# Designing a minibinder against a TlpA family disulfide reductase

A tryptophan, lying just ahead of a Cys-Ala-Pro-Cys motif, was the most distinctive residue of this binding site. It belonged to a TlpA family protein disulfide reductase from a Gammaproteobacteria bacterium, the target of a 66-residue, two-helix minibinder.

Target sequence: MPKVRYFLLYLLLSLASALPAQAKSLDPAEKPPAPGFRLKNLQGEHVSLSDYHGKVVLLNFWATWCAPCRKEMPSMEKLWQTYRKQGLVILAVSTDNGGESRIRNFVGRLNLTFPILLDAASLASDRYQVSGIPVSFLIDRQGRIVDRVLGSKEWASESVFQQMEGLLRQ

Starting binder: DILEKIHDILMIIHQGLRSMIRILRRRSRRSSGRESRRIRKIIRILEKLAKIIQIIMLIIYEKMLQ

All structures were computed, and each substitution's effect was inferred from the predicted interface rather than measured.

At the start, binder His7, Met11 and His14 on helix 1 and Gln54, Met57 and Leu58 on helix 2 surrounded that tryptophan, Trp65. Helix 1 continued past target Gly132, Ser131 and Gln129 to Asp126. Each variant was made from the incumbent, the best design so far, and compared with it.

## R22K

Binder Arg22, on helix 1, rested against target Gln129. With lysine there, the design ranked worse. The variant could not be placed reliably on the target, so contacts offered no explanation.

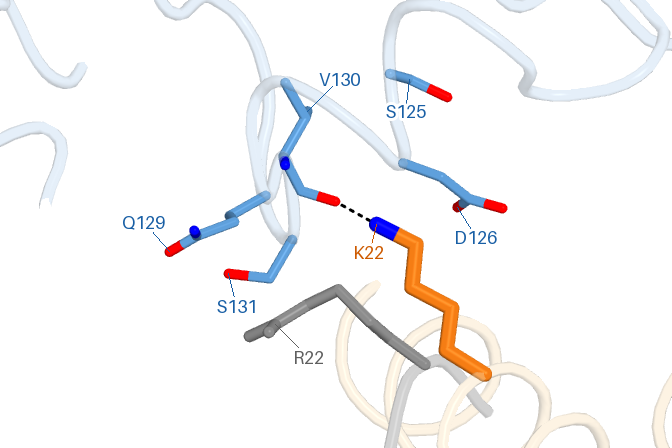
R22K near target Asp126, Gln129 and Ser131, with the old side chain gray, the new one orange and target residues blue. Here and below, any dashes link polar atoms that lie close in one sampled model; only those that persist from model to model count as bonds in the text.

## M11Y/L46H

Binder Met11 lay among target Trp65, Cys66, Pro68 and Ile133, while Leu46 on helix 2 had no consistent partner. Predicted binding was far weaker, and no dependable pose emerged. A rigid tyrosine may not have fitted where flexible methionine did, but neither substitution was tested alone.

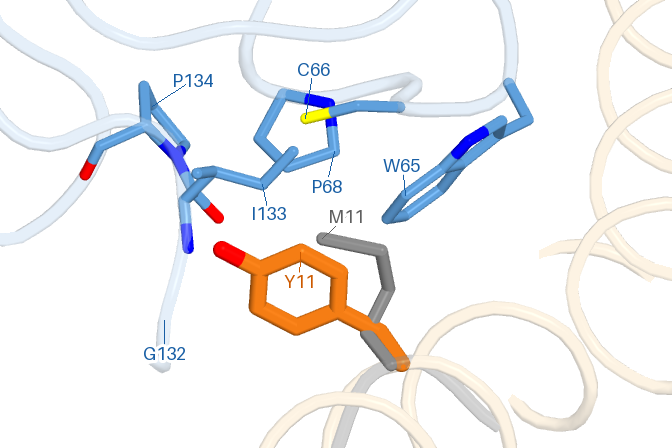
M11Y, laid onto the earlier design's pose, among target Trp65, Cys66, Pro68 and Ile133.

## R25K

Binder Arg25, on helix 1, formed a salt bridge with target Asp126. Lysine was predicted to boost binding, and this variant became the incumbent. The bridge persisted, and binder Leu65 now met target Arg70. The smaller charged group perhaps let the helices settle differently.

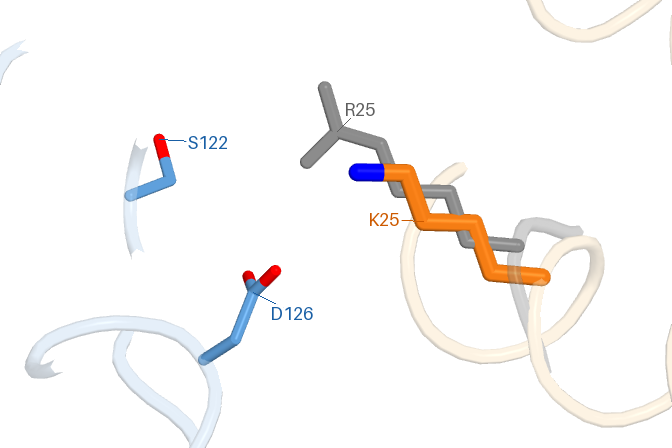
R25K beside target Ser122 and Asp126.

## R30K

Binder Arg30, late in helix 1, only grazed target Ala18 and Pro20. Computed binding hardly moved, so arginine stayed. Lysine brushed target Ala21, and binder Leu65 lost its contact with target Arg70. Position 30 seemed peripheral.

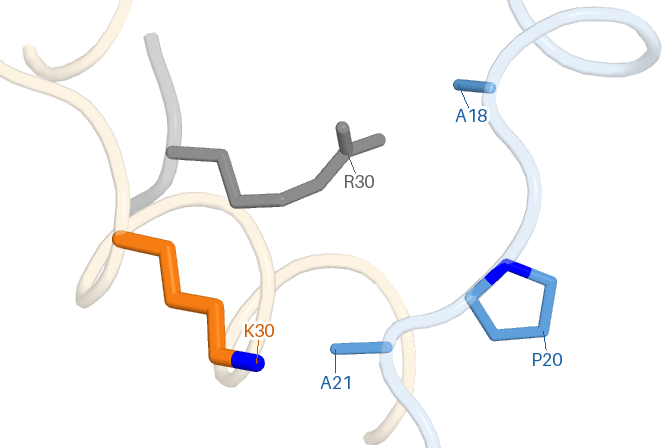
R30K near target Ala18, Pro20 and Ala21.

## K51A

On helix 2, binder Lys51 made glancing contact with target Asn97. The alanine variant was predicted to bind worse. Alanine found no steady partner, while binder Arg18 left target Ser131 and hydrogen-bonded to Ser122. That distant shift may have mattered as well as the lost touch.

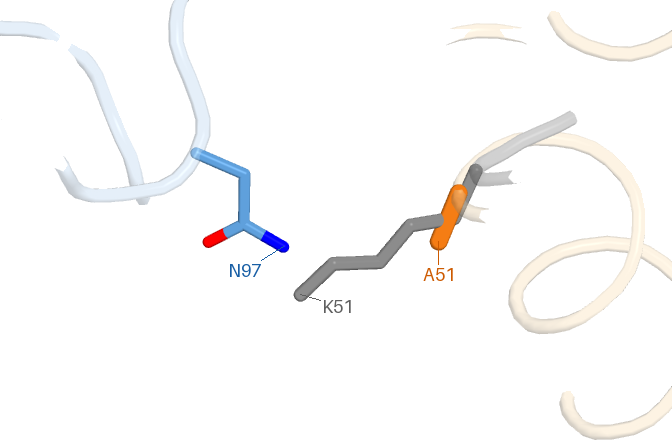
K51A beside target Asn97.

## L65Q

Binder Leu65, at the end of helix 2, leaned on target Arg70. Computed binding went down with glutamine, although it hydrogen-bonded to the same arginine. An exposed hydrogen bond competes with water, and this one may have been worth little.

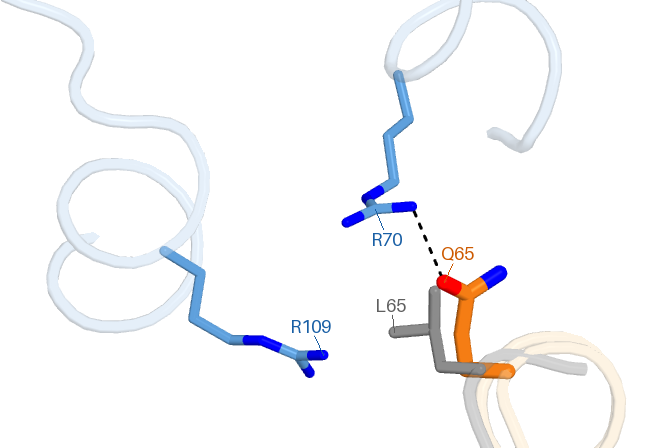
L65Q near target Arg70 and Arg109.

## Y61F

Binder Tyr61, on helix 2, touched target Ala67 and Arg70 and hydrogen-bonded to the latter. Phenylalanine ranked better and was carried forward. Its ring kept both neighbors, gave up the hydrogen bond and also reached target Trp65 and Cys66. The hydroxyl had probably been awkward to accommodate beside this largely nonpolar patch.

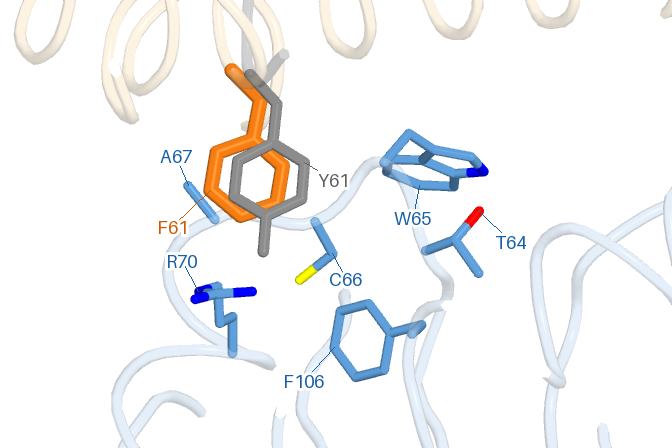
Y61F among target Trp65, Cys66, Ala67 and Arg70.

## L58R

Binder Leu58 sat against target Trp65 and Arg102. Substituting arginine was predicted to diminish binding. Both contacts survived, but the new positive charge lay close to target Arg102, making repulsion the likely cause.

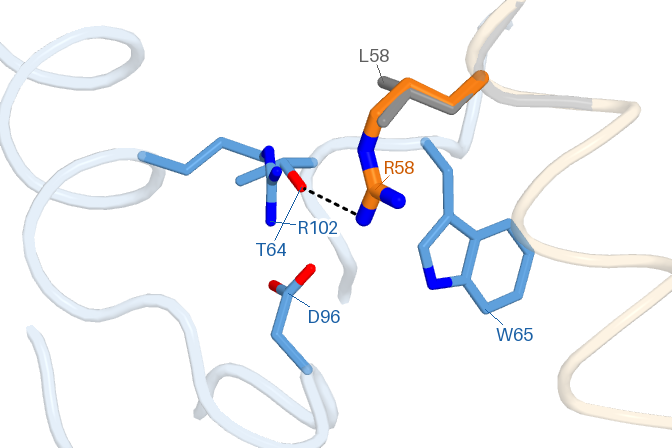
L58R near target Trp65 and Arg102, with the old binder laid onto the new pose.

## Q15N

Binder Gln15, on helix 1, lay along Ser131 and Gly132 of a target loop. Predicted binding was weaker with asparagine. One methylene shorter, it touched only Gly132, suggesting that reach mattered here.

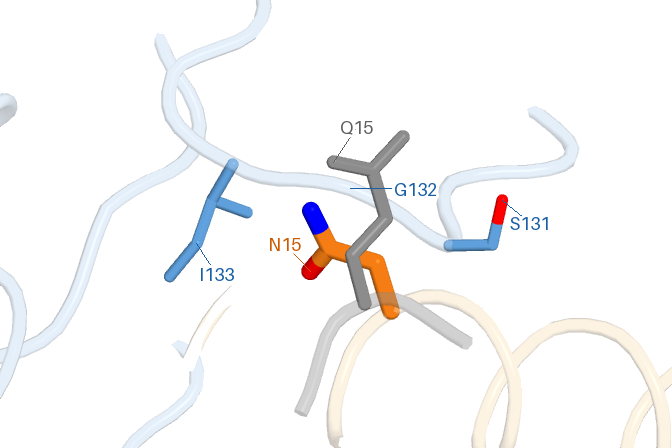
Q15N beside target Ser131, Gly132 and Ile133.

## L58N

Asparagine next replaced binder Leu58, the neighbor of target Trp65 and Arg102. This variant ranked far worse. The binder adopted a different pose, in which Asn58 touched target Trp65 and Ile133 and hydrogen-bonded to the Ile133 backbone. A short polar amide may have been poorly satisfied in leucine's original place.

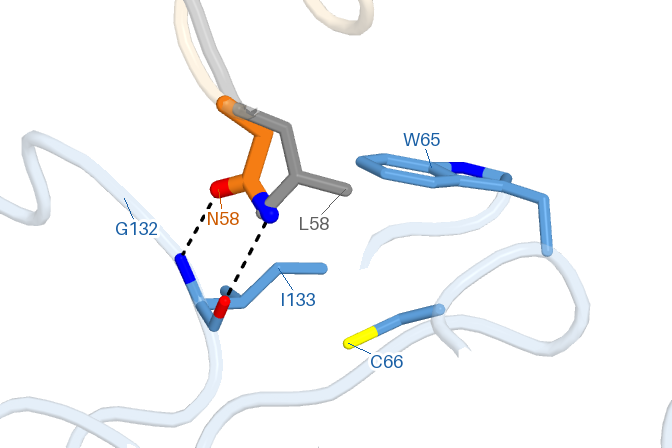
L58N near target Trp65 and Ile133, with the old binder laid onto the new pose.

## L58A

Binder Leu58, still spanning target Trp65 and Arg102, was trimmed to alanine. Predicted binding was essentially unchanged, and the incumbent stood. Alanine only skimmed Trp65, so leucine's bulk appeared dispensable. The earlier losses here more likely came from the charge or polarity introduced.

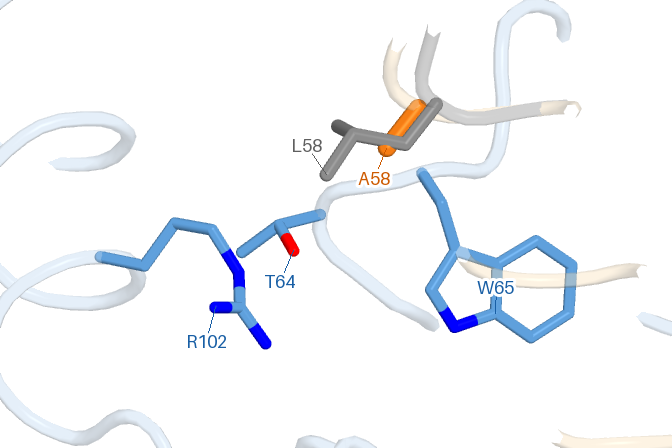
L58A near target Thr64, Trp65 and Arg102.

## Q54E

Binder Gln54 flanked target Trp65. Computed binding went up with glutamate, giving a new incumbent. Glu54 touched the same tryptophan, so the contacts did not explain the gain. Added negative charge may have suited a strongly positive binder near the target's arginines.

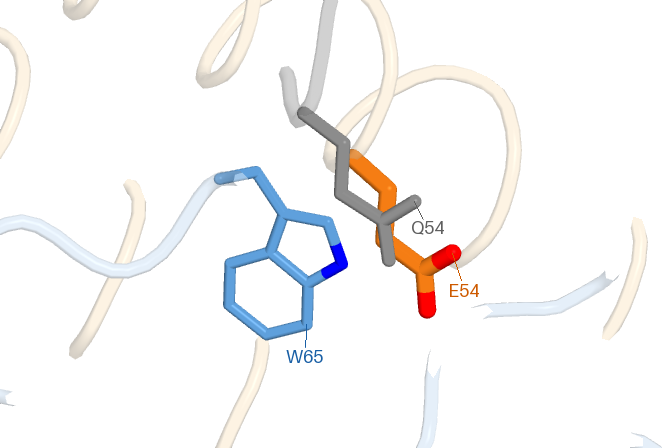
Q54E beside target Trp65.

## F61Y

Binder Phe61, which contacted target Trp65, Cys66, Ala67 and Arg70, was changed back to tyrosine. The variant was predicted to bind worse. The hydrogen bond to Arg70 returned, while the Trp65 and Cys66 contacts disappeared, again implicating the hydroxyl.

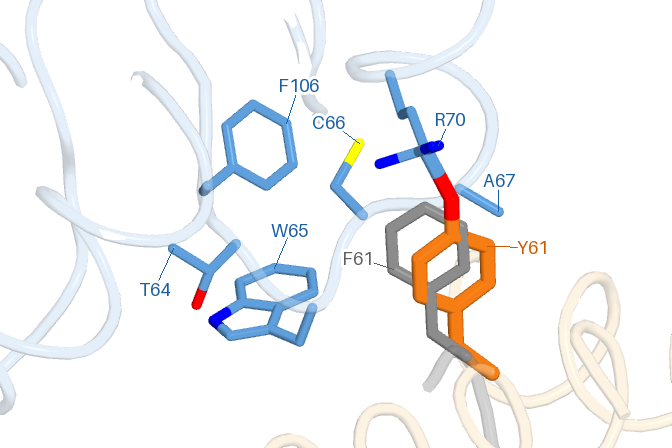
F61Y among target Trp65, Cys66, Ala67 and Arg70.

## R22L/E47Q

Binder Arg22 touched target Gln129, whereas Glu47 on helix 2 had no stable target contact. Together the substitutions were predicted to boost binding, and both entered the incumbent. Leu22 fitted against target Asp126, Gln129 and Ser131, and binder Arg18 gained a salt bridge to Asp126 and a hydrogen bond to the target's Val130 backbone. Binder Gln47 remained unengaged. Leucine offered the more visible explanation, but the two effects could not be separated.

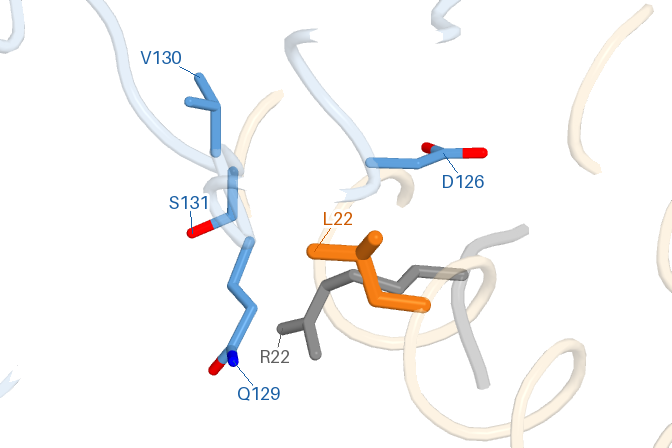
R22L among target Asp126, Gln129, Val130 and Ser131.

## F61G

Glycine removed the binder's Phe61 ring from target Trp65, Cys66, Ala67 and Arg70. The design ranked about the same, and phenylalanine was retained. Gly61 made no lasting contact, but binder Glu62 gained a salt bridge with target Arg109. Either that bridge compensated, or avoiding tyrosine's hydroxyl had mattered more than having a ring.

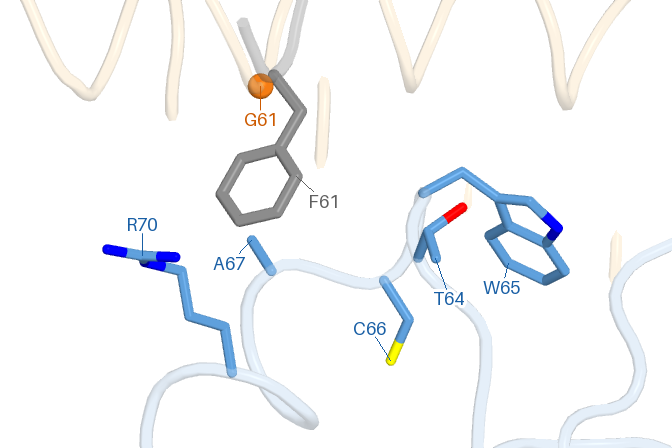
F61G near target Trp65, Cys66, Ala67 and Arg70.

## R27Q/M57R

Binder Arg27, on helix 1, hydrogen-bonded to target Ser17, and binder Met57 pressed against target Trp65. Computed binding went down sharply, leaving no trustworthy pose. Placing a charge against the tryptophan was a plausible cause, although losing the serine bond could also have contributed.

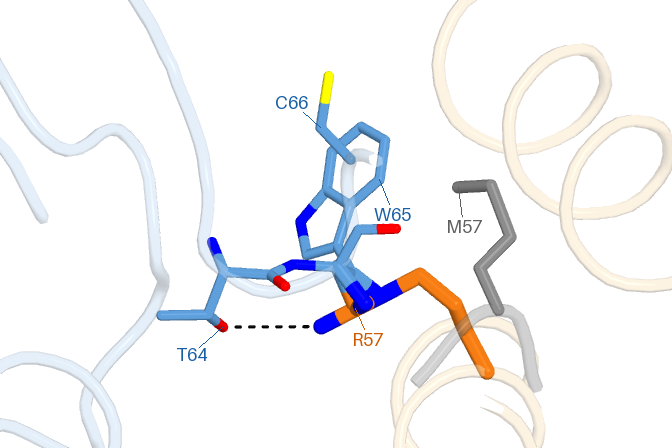
M57R near target Thr64, Trp65 and Cys66.

## H7M/S19Y

Binder His7 hydrogen-bonded to the backbone of target Trp65 and touched Cys66 and Ala67. Further along helix 1, Ser19 hydrogen-bonded to target Ser131. The double variant was predicted to bind far worse. Both bonds vanished, with Met7 scarcely reaching Trp65 and Tyr19 simply resting on Ser131. Binder Met11, Gln15 and Arg18 also lost their respective links to target Cys66, Ser131 and Asp126, suggesting that one or both substitutions had unseated helix 1.

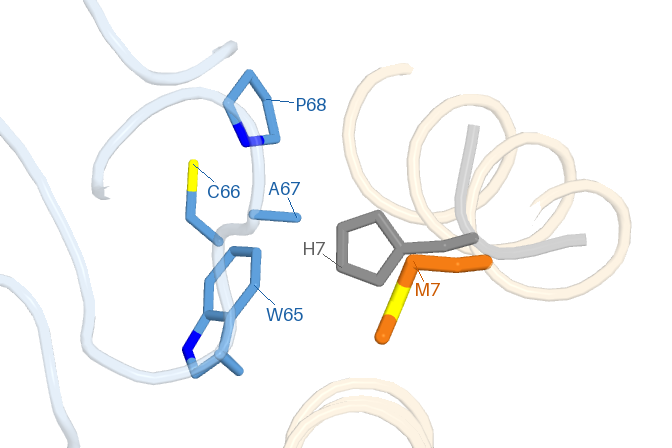
H7M beside target Trp65, Cys66, Ala67 and Pro68.

## Q15E/R30L

Binder Gln15 contacted target Ser131 and Gly132, and binder Arg30 lightly brushed target Ala21. Predicted binding held about level, so neither substitution was kept. Glu15 preserved both loop contacts, consistent with length mattering more than charge. Leu30 settled on Ala21 and binder Lys25 added packing against target Asp126, without evident net benefit.

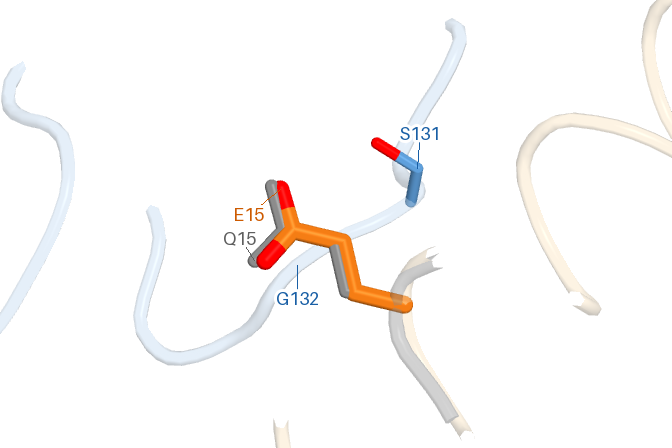
Q15E beside target Ser131 and Gly132.

## R30H/I45V

Binder Arg30 just reached target Ala21, while Ile45 on helix 2 lay against target Phe7. The ranking was about unchanged, and the incumbent remained. His30 had no regular partner, and Val45 still touched Phe7. Binder Ile23 and Lys25 gained packing with target Leu15 and Asp126, respectively, and binder Glu62 formed a salt bridge with target Arg109. Both substituted positions appeared tolerant, unless opposing effects had cancelled.

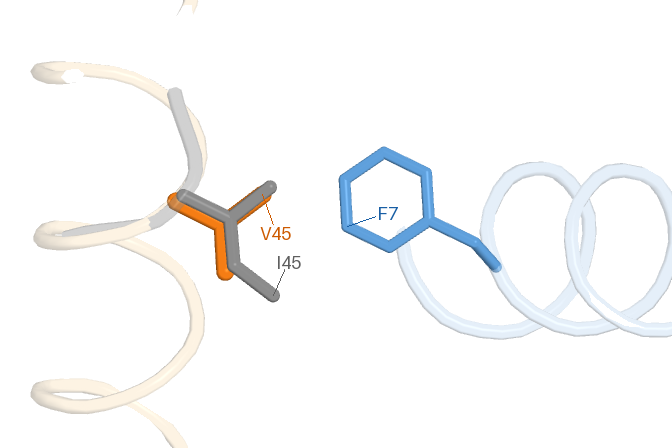
I45V beside target Phe7.

## The final design

The best design was the incumbent established by R22L/E47Q. It carried R22L/R25K/E47Q/Q54E/Y61F, ranked far better than the start and had a confidently predicted interface.

Final binder: DILEKIHDILMIIHQGLRSMILILKRRSRRSSGRESRRIRKIIRILQKLAKIIEIIMLIIFEKMLQ

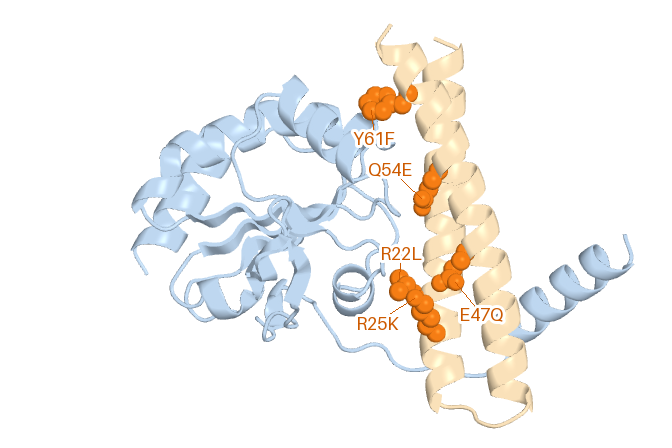
The final complex, with the target pale blue, the binder pale orange and side chains that differ from the start as orange spheres.

## What this target wanted from a binder

The predictions favored enclosing target Trp65 with binder His7, Met11, His14, Glu54, Met57, Leu58 and Phe61. Glutamate was preferred to glutamine at position 54, and position 58 suited a nonpolar residue, either leucine or alanine. At position 61, phenylalanine outranked tyrosine, although glycine did about as well as phenylalanine. His7, Met11 and Met57 looked worth preserving, as did the hydrogen-bonding Ser19 and Arg27, but each was changed only as part of a pair.

Along the target stretch from Asp126 to Gly132, the favored binder had a side chain of glutamine's length at 15, salt bridges from Arg18 and Lys25, and leucine at 22, tested only alongside Gln47. Elsewhere, binder Lys51 and Leu65 outranked their replacements, whereas position 30 tolerated varied chemistry.

The predictions disfavored arginine or asparagine at binder position 58, lysine at 22 and asparagine at 15. They also disfavored trading nonpolar side chains at 61 or 65 for ones that hydrogen-bonded to target Arg70, since both exchanges weakened predicted binding.